Scientist: How does a binder grip an exposed strand where greasy side chains, polar groups and backbone hydrogen-bonding sites lie side by side? That is the problem for a nanobody against this Nbr1 FW domain-containing protein from Pseudoalteromonas.

The target sequence is: MDLELKTGYGTKFIKDVTIPDGSPIAVNTSFIKTWRVQNVGTIAWQNKRLQRVTPQDPNLCYSVNSVELPTVRPGEVIDISVEFTTPPYPGTCRTDWKMVDLNGNFTFPSKQGLYSIIHVVEATL

The starting nanobody, numbered sequentially along its chain, is: EVQLVESGGGLVQPGGSLRLSCAASGFTISTSLMAWFRQAPGKEREGVSGISTARGTTYYADSVKGRFTISSDNAKNTVYLQMNSLRPEDTAVYYCARAYAISPDISSPENVDYWGKGTLVTVSS

Colleague: All the structures and binding outcomes here are computed, not measured.

Scientist: In the binder's CDR3, Pro104 rests against target Asn28. What does Pro104Asn do?

Colleague: Predicted affinity increases, and this mutant becomes the parent sequence, the baseline for further changes. Asn104 has no lasting partner, but binder Tyr59 gains packing against target Ser30. Removing proline's rigid ring may let the binder settle differently.

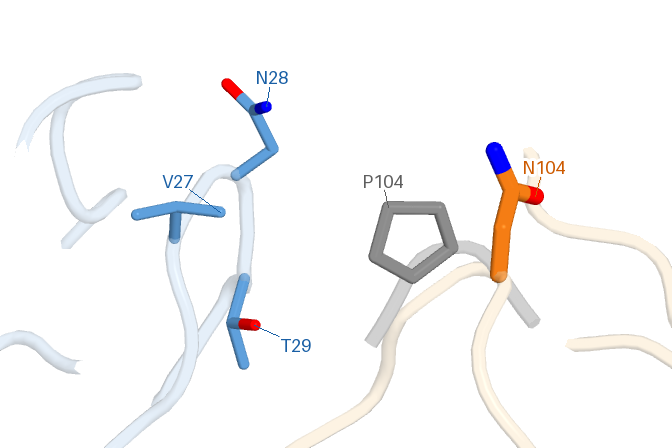
Pro104Asn near target Val27, Asn28 and Thr29, with the old side chain gray, the new one orange and target residues blue. These views use one predicted model apiece and draw its polar contacts as dashes; the text follows the consensus of the predictions, so the two can differ.

Scientist: Nearby, Ala101 touches target Phe31, and Ile102 pairs backbones with target Ser30. What about Ala101Ile/Ile102Val?

Colleague: The modelled interaction gets much stronger, and both changes are kept. Ile101 now meets target Ile19, while Val102 retains the backbone hydrogen bond. The larger side chain at 101 plausibly buries more hydrophobic surface, though neither change can be credited alone.

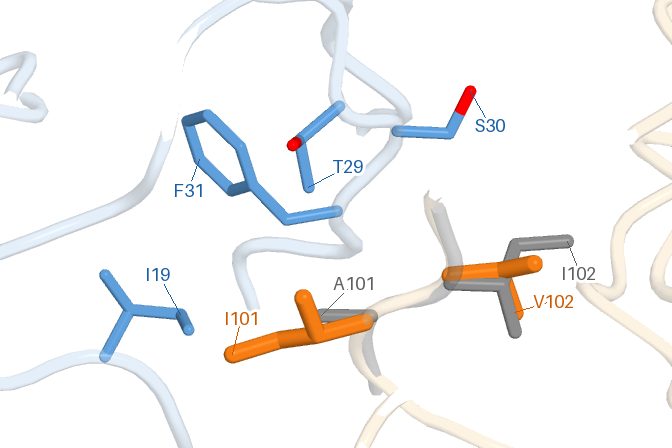
Ala101Ile/Ile102Val with target Ile19, Thr29, Ser30 and Phe31.

Scientist: Also in CDR3, Tyr100 lies against target Thr18 and shares a backbone hydrogen bond with target Ile32, while Ser103 touches target Thr29. How does Tyr100Phe/Ser103Leu fare?

Colleague: It is strongly disfavored by the calculation and is dropped. No reliable bound arrangement emerges. Leucine may crowd a spot suited to serine, or tyrosine's hydroxyl may matter, but this pair cannot separate the two.

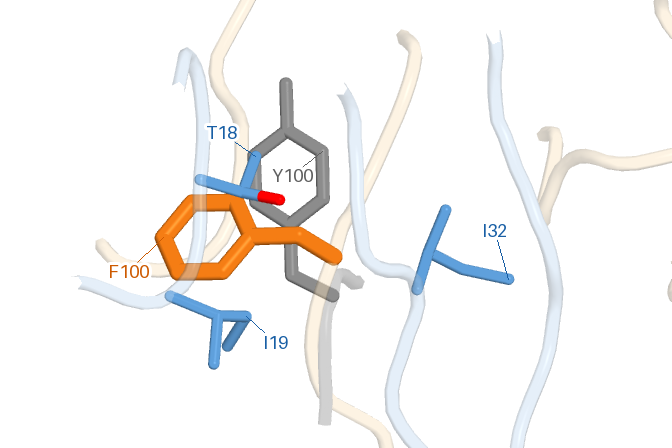
Tyr100Phe with target Thr18, Ile19 and Ile32.

Scientist: And Tyr100His alone, starting from those same tyrosine contacts?

Colleague: Predicted affinity is about the same, so tyrosine stays. Histidine preserves both contacts, and binder Asp105 gains a hydrogen bond to the backbone of target Thr124. Another aromatic ring can apparently serve without tyrosine's hydroxyl.

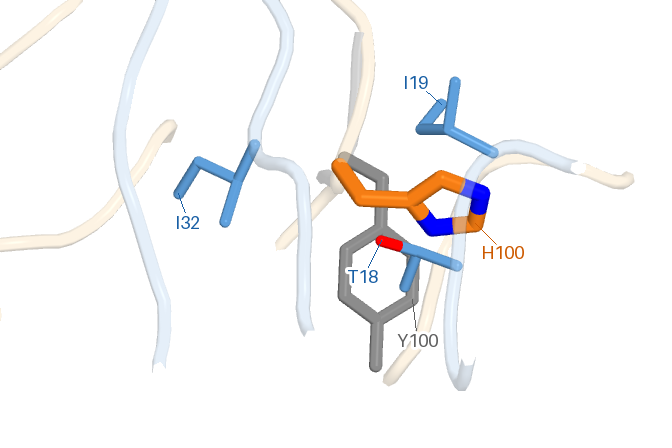
Tyr100His beside target Thr18, Ile19 and Ile32.

Scientist: Ser32 in CDR1 has no stable contact, whereas Tyr59 in CDR2 touches and hydrogen-bonds to target Ser30. What happens with Ser32Gly/Tyr59His?

Colleague: Predicted affinity decreases sharply, and the parent sequence stands. Gly32 grazes target Ile32 and Glu83, His59 still bonds to target Ser30 while leaning on Thr29, and binder Arg55 gains packing with target Glu83. These contacts don't explain the loss. Glycine might loosen CDR1, or histidine might fit less well than tyrosine.

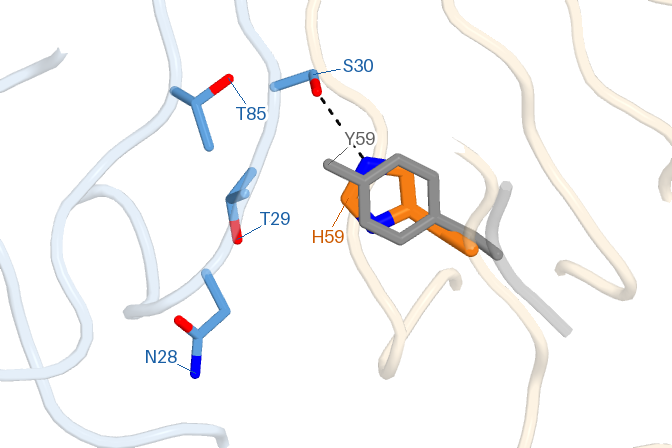
Tyr59His with target Asn28, Thr29, Ser30 and Thr85.

Scientist: Back in CDR3, Val102 has its backbone bond to target Ser30, and Asp105 brushes target Ala123 and Thr124. What of Val102Leu/Asp105Asn?

Colleague: That pair is predicted to diminish binding and is not kept. Leu102 holds the backbone bond and Asn105 skims target Thr124, but binder Tyr59 loses its packing against target Ser30. Valine branches close to the backbone, which may support strand pairing better than leucine does.

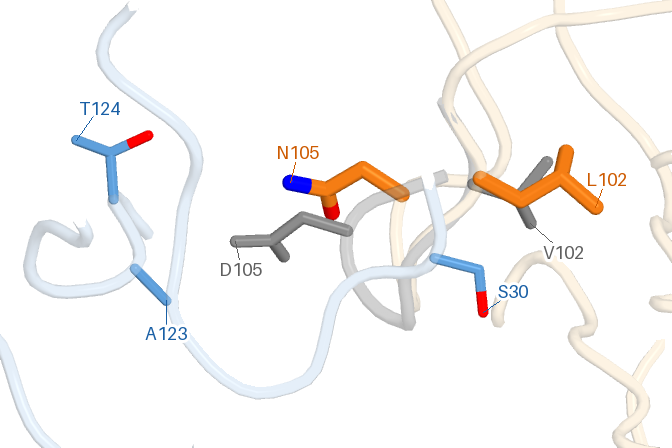
Val102Leu/Asp105Asn with target Ser30, Ala123 and Thr124.

Scientist: What does Tyr100Asp do, replacing the residue that contacts target Thr18 and Ile32?

Colleague: The modelled interaction gets far weaker, so Tyr100 remains. The mutant cannot be placed on the target with confidence. Since histidine is tolerated, the likely trouble is losing the ring or putting a negative charge by a partly hydrophobic surface.

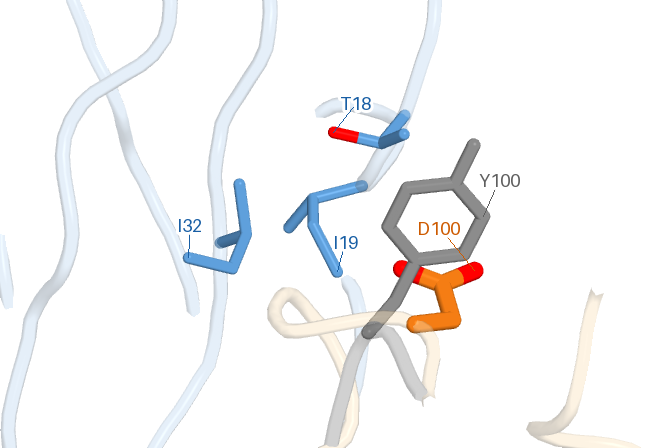
Tyr100Asp laid onto the parent sequence's pose, with target Thr18, Ile19 and Ile32.

Scientist: Farther along CDR3, neither Ile106 nor Ser108 keeps in contact with the target. How about Ile106Gly/Ser108Arg?

Colleague: It is predicted to boost binding, and both changes enter the parent sequence. Neither new residue has a persistent partner either, so contacts offer no explanation. An effect on loop shape or overall charge is possible.

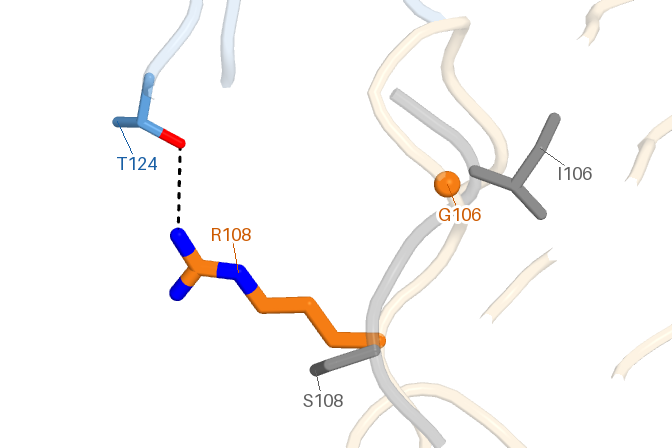
Ile106Gly/Ser108Arg with target Thr124.

Scientist: Tyr100 still meets target Thr18 and the backbone of Ile32. What comes of Tyr100Trp?

Colleague: The calculation shows no real preference, and tyrosine is retained. Tryptophan keeps both contacts and reaches target Ile19, while binder Asp105 settles against target Ala123. There seems to be room for a larger ring, but little reward for it.

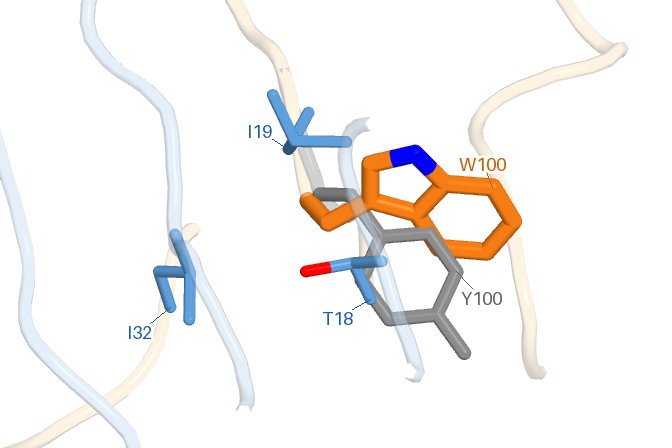
Tyr100Trp near target Thr18, Ile19 and Ile32.

Scientist: Binder Ser32 now grazes target Ile32, and binder Asp105 hydrogen-bonds to the backbone of target Thr124. What about Ser32Ala/Asp105Asn?

Colleague: Predicted affinity hardly moves, and neither change is adopted. Ala32 lightly touches target Ile32 and Glu83. Asn105 gives up the hydrogen bond and only brushes target Ala123 and Thr124, while binder Tyr100 picks up target Ile19. The lost bond may be worth little, or may be offset.

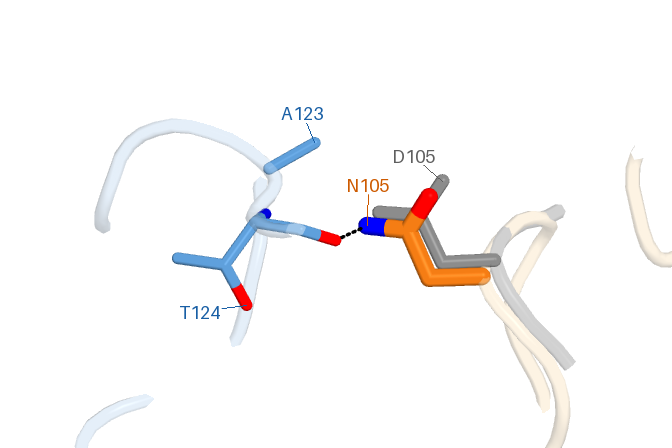
Asp105Asn with target Ala123 and Thr124.

Scientist: Leu33 in CDR1 nestles among target Ser30, Phe31, Ile32 and Glu83, and Ile101 in CDR3 lies against target Ile19 and Ile25. How does Leu33Ala/Ile101Leu do?

Colleague: It is computed to be highly unfavorable and is discarded. No dependable complex is predicted. Alanine probably removes central packing, and leucine may fit the hydrophobic patch differently from isoleucine, but either change could dominate.

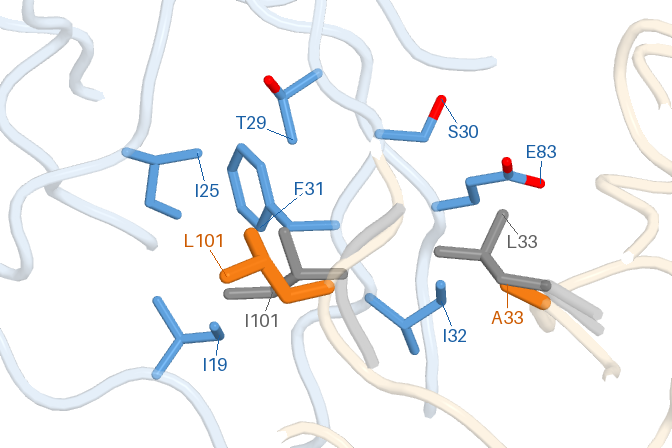
Leu33Ala/Ile101Leu with target Ile19, Ile25, Ser30, Phe31, Ile32 and Glu83.

Scientist: With Ile101 on that patch and Val102 paired to target Ser30, what does Ile101Pro/Val102Ile give?

Colleague: Predicted affinity decreases steeply, leaving the parent sequence in place. The binding geometry is again uncertain. The starting design makes the backbone bond with isoleucine at 102, so proline is the likelier cause. Its ring could distort the backbone between the two residues that pair with the target's strand.

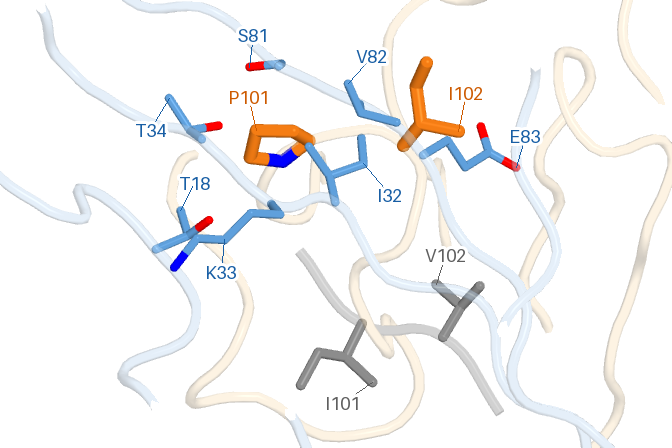
Ile101Pro/Val102Ile laid onto the parent sequence's pose, with target residues including Thr18, Ile32, Lys33 and Glu83.

Scientist: Ser52 in CDR2 hydrogen-bonds to target Glu83, as Asp105 in CDR3 does to the backbone of target Thr124. And Ser52Asn/Asp105Ile?

Colleague: The modelled interaction gets weaker, so the mutant is set aside. Asn52 bonds to target Ser30 and Glu83 and presses against the latter, which loses its packing with binder Leu33. Ile105 only skims target Ala26, Ala123 and Thr124. Asparagine may crowd the interface despite its added bond, or isoleucine may be left too exposed.

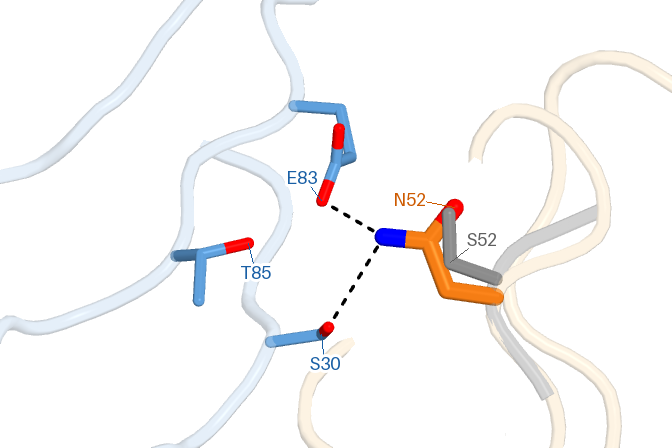
Ser52Asn with target Ser30, Glu83 and Thr85.

Scientist: Thr31 in CDR1 makes glancing contact with target Ile32, and binder Asp105 still has its bond to target Thr124. What does Thr31Arg/Asp105Asn do?

Colleague: Computed binding is essentially unchanged, and the parent sequence stays. Arg31 merely grazes target Ile32, as Asn105 does target Thr124 and Leu125. Both positions seem peripheral. That tolerance also suggests leucine was the costly half of Val102Leu/Asp105Asn.

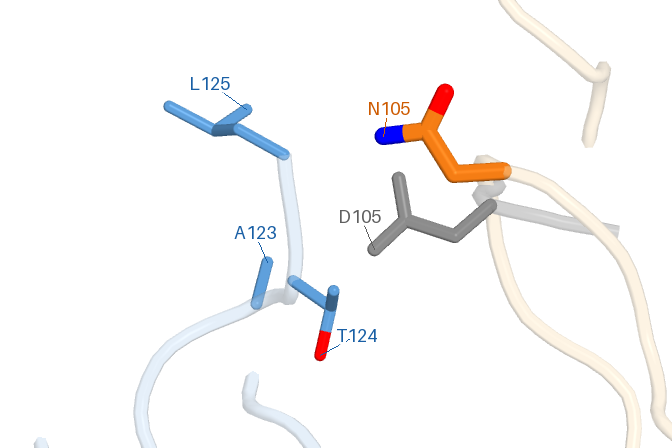
Asp105Asn beside target Ala123, Thr124 and Leu125.

Scientist: Binder Tyr59 rests on target Ser30 and hydrogen-bonds to both its side chain and its backbone. What about Tyr59Ser?

Colleague: This change is predicted to diminish binding greatly, so tyrosine is kept. Ser59 makes no sustained contact. It still has a hydroxyl, but presumably lacks the reach to deliver it, as well as the ring's packing surface.

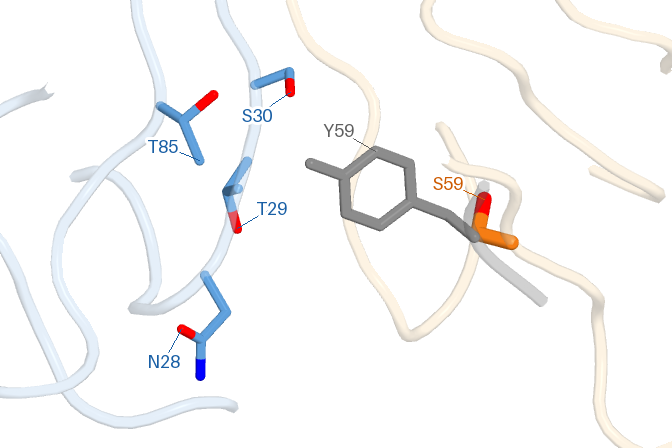
Tyr59Ser with target Asn28, Thr29, Ser30 and Thr85.

Scientist: Which design comes out best overall?

Colleague: The one carrying Ala101Ile/Ile102Val/Pro104Asn/Ile106Gly/Ser108Arg. Its predicted affinity is far above the starting design's, and its interface is modelled with confidence.

Its sequence is: EVQLVESGGGLVQPGGSLRLSCAASGFTISTSLMAWFRQAPGKEREGVSGISTARGTTYYADSVKGRFTISSDNAKNTVYLQMNSLRPEDTAVYYCARAYIVSNDGSRPENVDYWGKGTLVTVSS

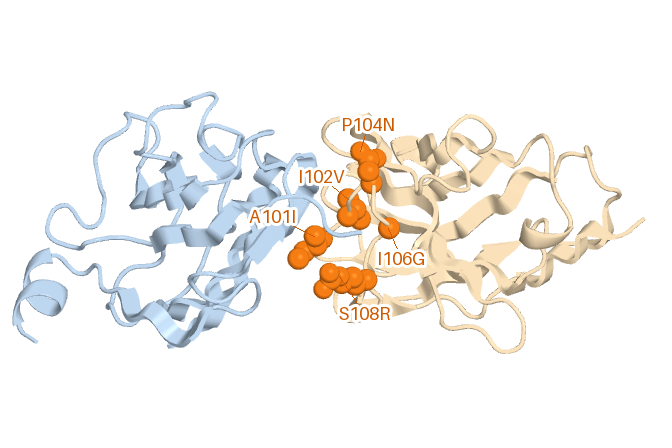
The whole final complex, with the target pale blue, the binder pale orange and side chains that differ from the start as orange spheres.

Scientist: So what does this target want from a binder?

Colleague: The predictions favor a CDR3 that pairs with the target's strand at Ile32 and Ser30. That means an aromatic ring at binder position 100, isoleucine at 101 against target Ile19 and Ile25, and a beta-branched residue such as valine at 102. They also favor keeping Ser103 small, asparagine over proline at 104, and Gly106 together with Arg108.

Outside CDR3, the favored design has hydrophobic Leu33 on the strand, small polar Ser52 by target Glu83, and Tyr59 reaching target Ser30. Binder Arg55 contacts target Tyr62 and Thr85, though no mutant tests it. Binder positions 31 and 105 appear to tolerate some polar replacements. The calculation disfavors aspartate at 100 and serine at 59. Paired changes give less certain warnings against proline at 101, leucine at 102 or 103, and shrinking Leu33.